# Mutating a minibinder against an Erwinia fimbrial protein

The target is a fimbrial protein from Erwinia, or possibly one domain of it, and the binder is a 65-residue miniprotein.

Target sequence: MYRYIYFPAPEPIYRLYTEEFVVPVPVECRINNGTLINVPFGNVDSSLLTSSASTSPYHVERALSYKCNTSLSQDIKVVLAAAPAGFSDAVKTSNKDIGVVMLYKNQPVPPNGSYATTLVNGTGSDAVSFSVVKRGGTSPATGPFTGSGTLIISSL

Starting design: GPPPDADVTEEELQRLFDRLQELAREKGRDDEINPLLFFSDGPDGDKAAMRAKLQEMIAELEAAQ

All structures and outcomes here come from computer prediction, with nothing measured in an assay.

The starting design lays a strand between two target segments, hydrogen-bonding along the backbone to target Ile37–Phe41 on one side and Gly147–Gly149 on the other. Binder Leu37 and Phe39 point toward hydrophobic target residues, including Phe130. From the flanking helices, binder Phe17, Met50 and Leu54 rest on target Leu36.

Each new design mutates the current lead, initially this starting design, and is compared with it.

## G42L

Introduced into the current lead, G42L produces a large predicted loss in binding. Binder Gly42, in the loop after the strand, makes a backbone hydrogen bond with target Gly42. The mutant has no reliable placement on the target, perhaps because this loop needs glycine's flexibility or small size.

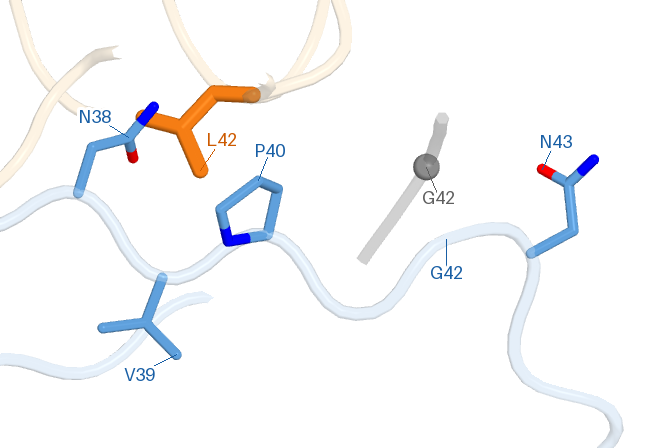
G42L overlaid on the earlier pose near target Pro40 and Gly42, with the old side chain gray, the new one orange and target residues blue. Each close-up shows one of several predicted models, with close polar atoms joined by dashes; some don't hold up in repeat predictions, and the text doesn't count them.

## N34R

With N34R, predicted binding comes out far weaker. Asn34, at the strand's start, only brushes the target. Arginine hydrogen-bonds to the backbone of target Cys29 but lies against the like-charged target Arg30, and binder Pro35 loses its bond to target Thr150. Repulsion may outweigh the new bond.

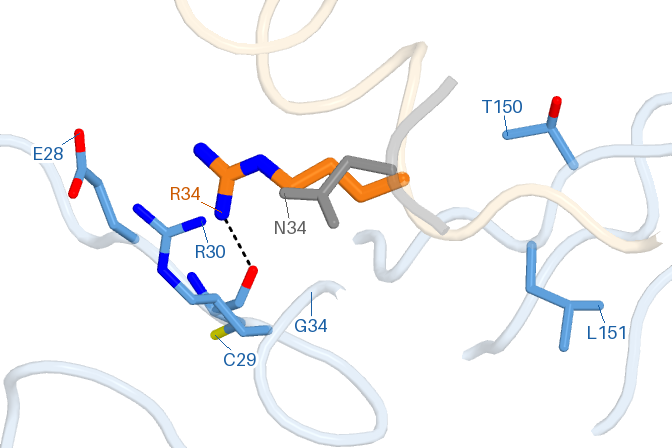
N34R with target Cys29, Arg30 and Thr150.

## R25Q

If R25Q were made, binding would probably be about the same. Arg25, in the first helix, sits near target Arg30, whereas glutamine makes no lasting contact. Relieving this repulsion seems to matter little.

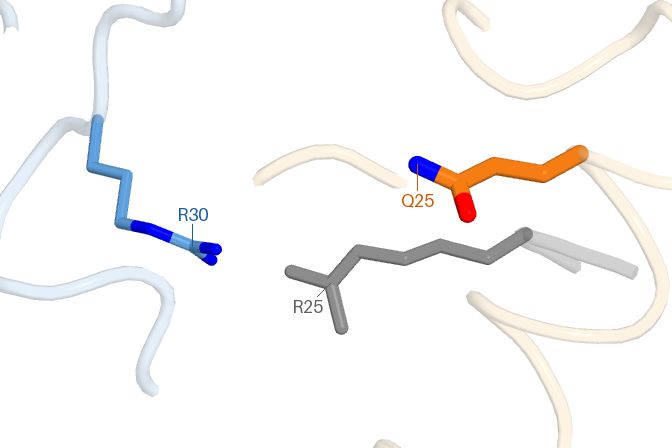
R25Q with target Arg30.

## D31K

Here's the takeaway for D31K: predicted binding improves. Both residues at this loop position merely graze target Thr150 and Ile152, and binder Leu54 leaves target Leu36, so the contacts don't explain the gain. This design becomes the current lead.

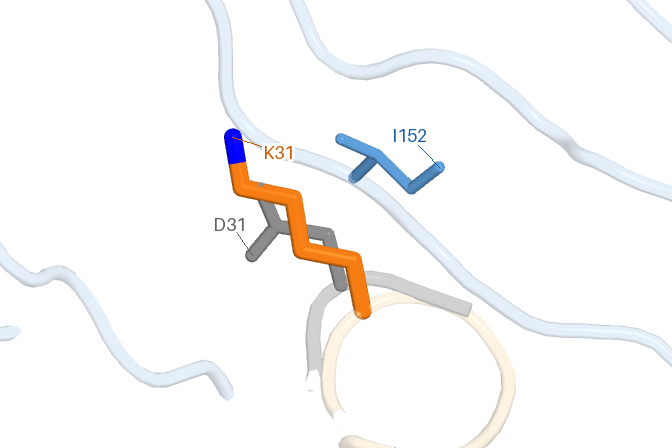
D31K with target Ile152.

## P35I

P35I produces a loss in predicted binding. In the strand, isoleucine keeps proline's packing on target Ile31, Ile37 and Leu151, and trades a hydrogen bond to target Thr150 for backbone pairing with Leu151. The first helix also changes its hold: binder Gln14 gains hydrogen bonds, while Gln21 loses its bond and Phe17 leaves target Thr35. That rearrangement may be the cost.

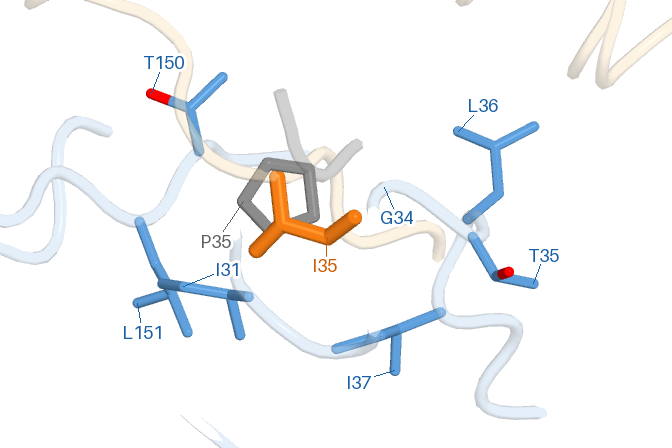
P35I with target Ile31, Ile37, Thr150 and Leu151.

## P35I, L36F and D41V

With P35I, L36F and D41V together, predicted binding comes out stronger. Ile35 again pairs with target Leu151, and binder Gln14 again bonds to the backbone of target Gly34 and Leu36. Phe36 keeps leucine's contacts and also reaches target Ser148. In the loop, Val41 loses aspartate's hydrogen bond to the backbone of target Phe145 but still packs against target Val44, Pro144 and Phe145, a nonpolar patch that plausibly suits it.

Since P35I alone scores worse, the gain presumably needs one or both of its companions. All three carry forward into the current lead.

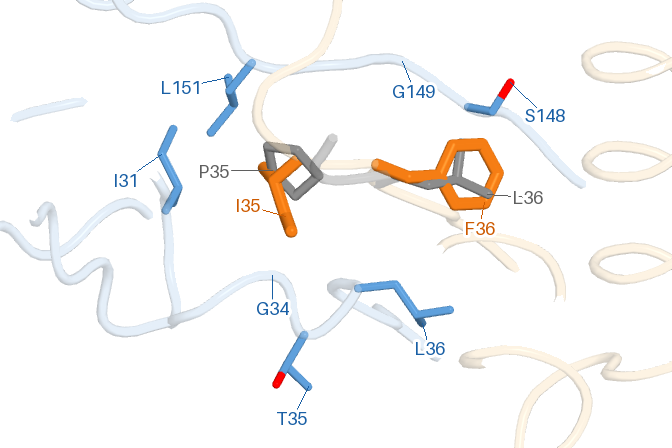
P35I and L36F with target Ile31, Leu36, Ser148 and Leu151.

## I35Q

If I35Q were made, binding would probably be improved. Glutamine keeps the backbone pairing and much of isoleucine's packing, while its amide hydrogen-bonds to the backbone of target Ile31 and Thr35. It appears to satisfy polar groups that isoleucine cannot. Binder Arg25 also gains a salt bridge with target Glu28. Gln35 joins the current lead.

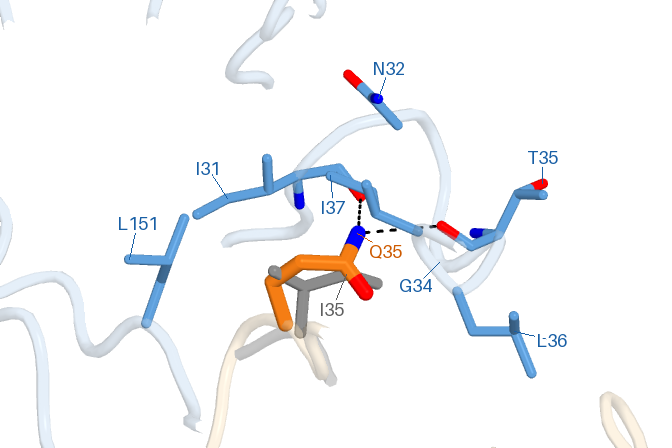
I35Q with target Ile31, Thr35, Ile37 and Leu151.

## Q21D, E32W and F39V

The takeaway for Q21D, E32W and F39V is that predicted binding deteriorates sharply, with no dependable binding pose. Helix residue Gln21 and loop residue Glu32 have little target contact, but Phe39 nestles among target Val39, Phe41, Val91, Val100 and Phe130. Valine could leave that pocket underfilled, though its effect is not isolated.

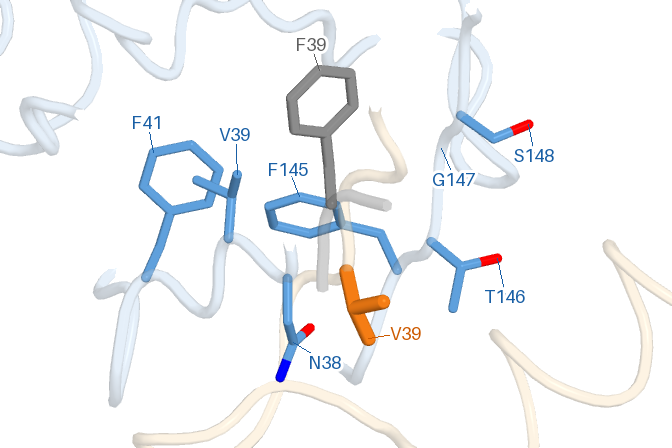
F39V overlaid on the earlier pose with target Val39, Phe41 and Gly147.

## L37Y, F38L and F39H

Introduced together, L37Y, F38L and F39H produce a large predicted loss, and the model cannot settle on a complex. These mutations put polar groups at two strand positions facing hydrophobic residues and shrink Phe38, which lies on target Thr146 and Ser148. Any of them could contribute.

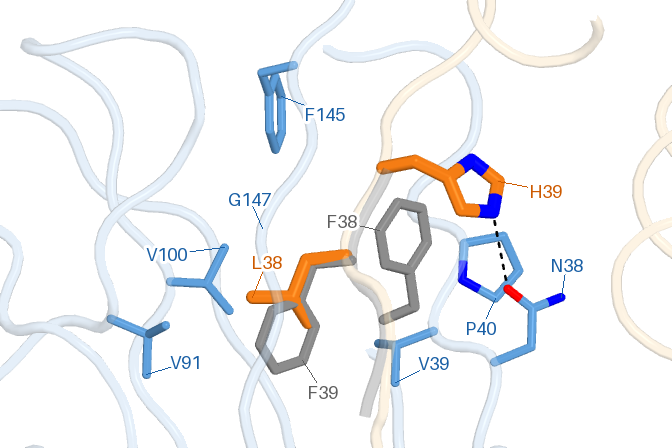
F39H and F38L with target Val39, Val91 and Val100.

## L37H

With L37H, predicted binding comes out far weaker, and the binder's position becomes uncertain. Leu37 packs against target Ile37, Phe130 and Leu151. Histidine's polar, rigid ring probably fits poorly in this oily space.

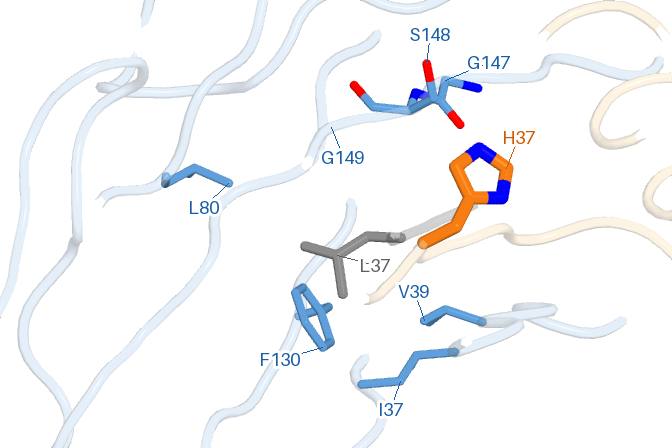
L37H overlaid on the earlier pose with target Ile37, Phe130 and Gly149.

## D18N

If D18N were made, binding would probably be badly compromised. Either residue in the first helix only skims target Gly34. Binder Phe38 loses contact with target Ser148, but that hardly explains so large a drop.

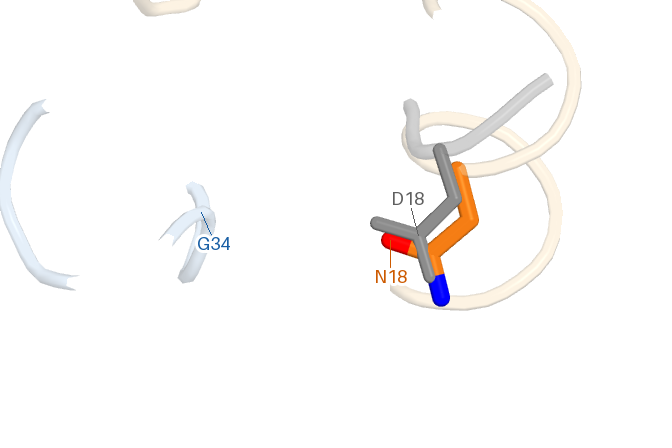
D18N with target Gly34.

## N34M, F36Y and F39Y

For N34M, F36Y and F39Y, the takeaway is a steep fall in predicted binding, with no trustworthy pose. In the current lead, Asn34 hydrogen-bonds to the backbone of target Cys29 and Ile153, which methionine's side chain cannot mimic. The tyrosines add hydroxyls near target Ser148 and in the pocket holding binder Phe39. Their separate costs are unknown.

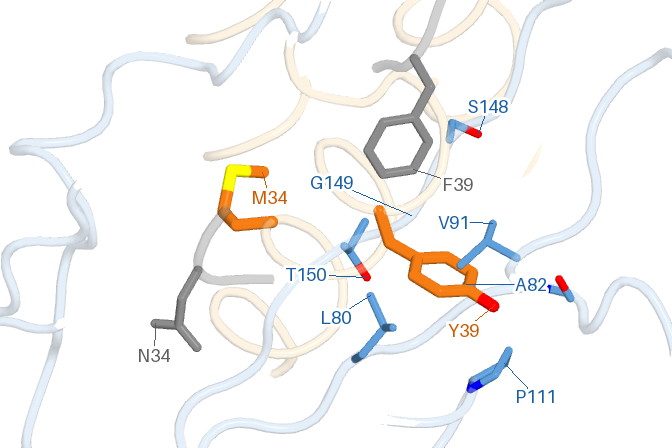
F39Y and N34M overlaid on the earlier pose with target Leu80, Val91 and Thr150.

## R29I, N34W and Q35N

R29I, N34W and Q35N together produce a predicted loss in binding. Loop residue Arg29 has only a marginal contact with target Val27 to lose. Trp34 rests on target Thr150 and Ile152 but gives up asparagine's hydrogen bonds. The shorter Asn35 keeps glutamine's bonds but no longer packs on target Leu36 or Leu151. Both strand mutations are plausible causes.

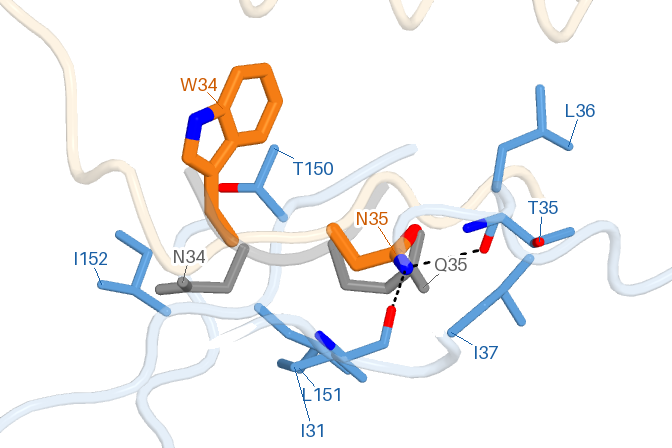
Q35N and N34W with target Ile31, Thr35, Leu151 and Ile152.

## E32D

With E32D, predicted binding comes out about equal to the current lead's. This loop residue keeps its charge and its glancing contact with target Ile152, so its length seems unimportant.

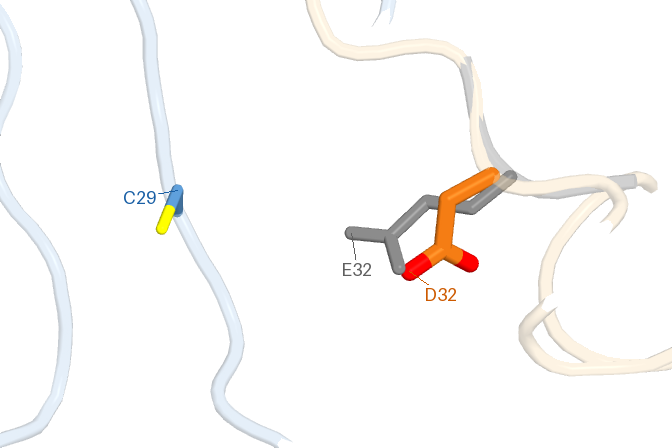
E32D with target Cys29.

## S40Q

If S40Q were made, binding would probably be severely compromised. Ser40, at the strand's end, pairs with the backbone of target Val39 and Phe41, while glutamine keeps only the Val39 bond. Binder Val41 leaves target Pro144, and binder Asp44 loses its bond to target Asn38. The larger side chain may displace the adjoining loop.

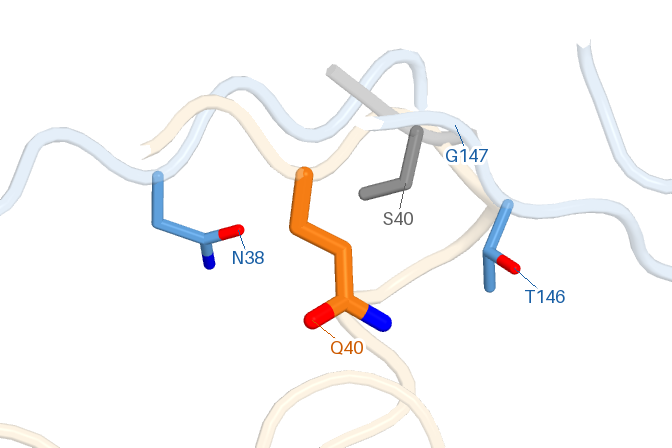
S40Q with target Asn38, Thr146 and Gly147, the old binder overlaid on the new pose.

## Q14I

Here's the takeaway for Q14I: predicted binding deteriorates greatly. Gln14 hydrogen-bonds to the backbone of target Gly34 and Leu36 and packs on target Thr35. Isoleucine cannot make those bonds and scarcely meets the target, which likely loosens the first helix's grip.

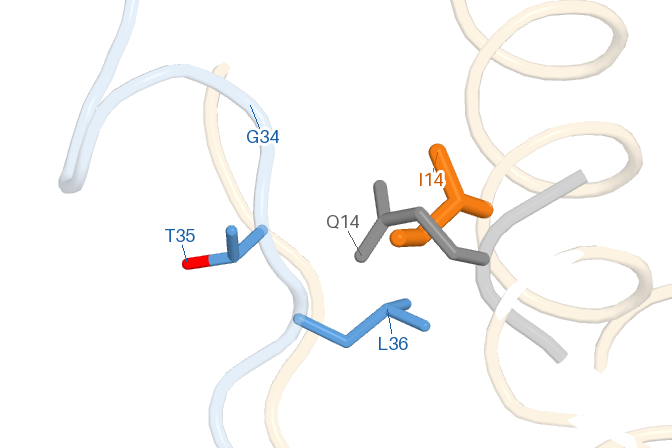
Q14I with target Gly34, Thr35 and Leu36.

## V41Y

Introduced into the current lead, V41Y produces no net change in predicted binding. Tyrosine keeps valine's packing, extends it to target Asn43 and Gly143, and pairs with the backbone of target Phe145. The site apparently has room for a ring without rewarding it.

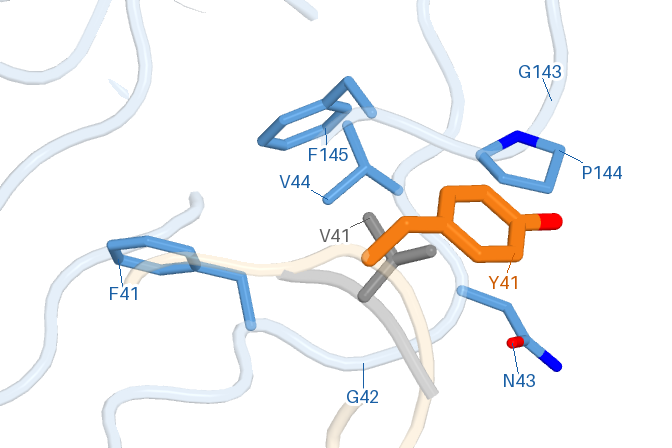
V41Y with target Asn43, Val44, Pro144 and Phe145.

## F39I, P43F and M50N

With F39I, P43F and M50N, predicted binding comes out far weaker, and no convincing complex emerges. The mutations remove Phe39's ring from its pocket, add bulk to the loop near target Pro40, and replace the second helix's Met50, which lies on target Leu36 and Asn38. Lost packing is a likely cause, but no single mutation can be blamed.

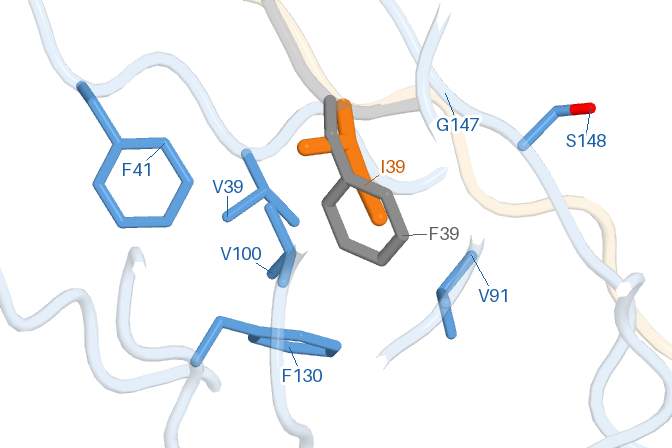
F39I with target Phe41, Val91, Val100 and Phe130.

## Q14E, R29M and L37F

If Q14E, R29M and L37F were made, binding would probably be greatly compromised, as the model finds no secure placement. Glutamate lacks the amide hydrogens Gln14 can donate to the target backbone, and phenylalanine may crowd Leu37's space beside target Phe130. Arg29 is peripheral, though these effects are not separated.

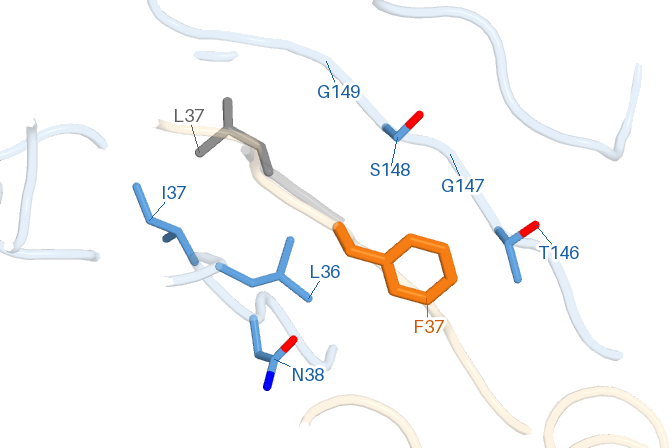
L37F with target Ile37, Gly147 and Gly149.

## The final design

The best design overall is the one made by I35Q. It carries D31K, P35Q, L36F and D41V relative to the start, and its predicted binding is far stronger, with a confidently modelled interface.

Final design: GPPPDADVTEEELQRLFDRLQELAREKGRDKEINQFLFFSVGPDGDKAAMRAKLQEMIAELEAAQ

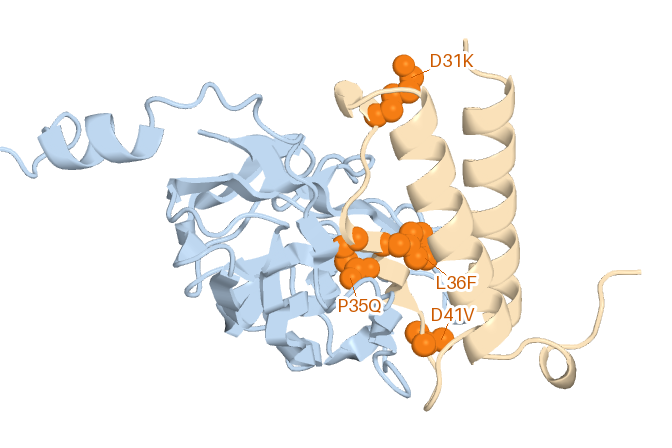
The final complex, with the target pale blue, the binder pale orange and side chains that differ from the start as orange spheres.

## What this target wants from a binder

The predictions favor a strand, binder residues 34–40, that pairs with the target backbone on both sides. Its hydrophobic anchors are Leu37 and Phe39. Histidine at 37 is heavily penalized, and every design replacing Phe39 fares badly, though always with other mutations present.

Amide side chains are favored where they can reach the target backbone: Gln35 at target Ile31 and Thr35, Gln14 at target Gly34 and Leu36, and probably Asn34 at target Cys29 and Ile153. Phe36 and Val41 are favored as part of a combination, and position 41 also accepts tyrosine. Lys31 and Asp18 are preferred for reasons the contacts leave open.

The predictions argue against bulk at binder Ser40 and Gly42, arginine at 34 beside target Arg30, and giving up hydrogen bonds to the target backbone for nonpolar side chains at 14 or 35.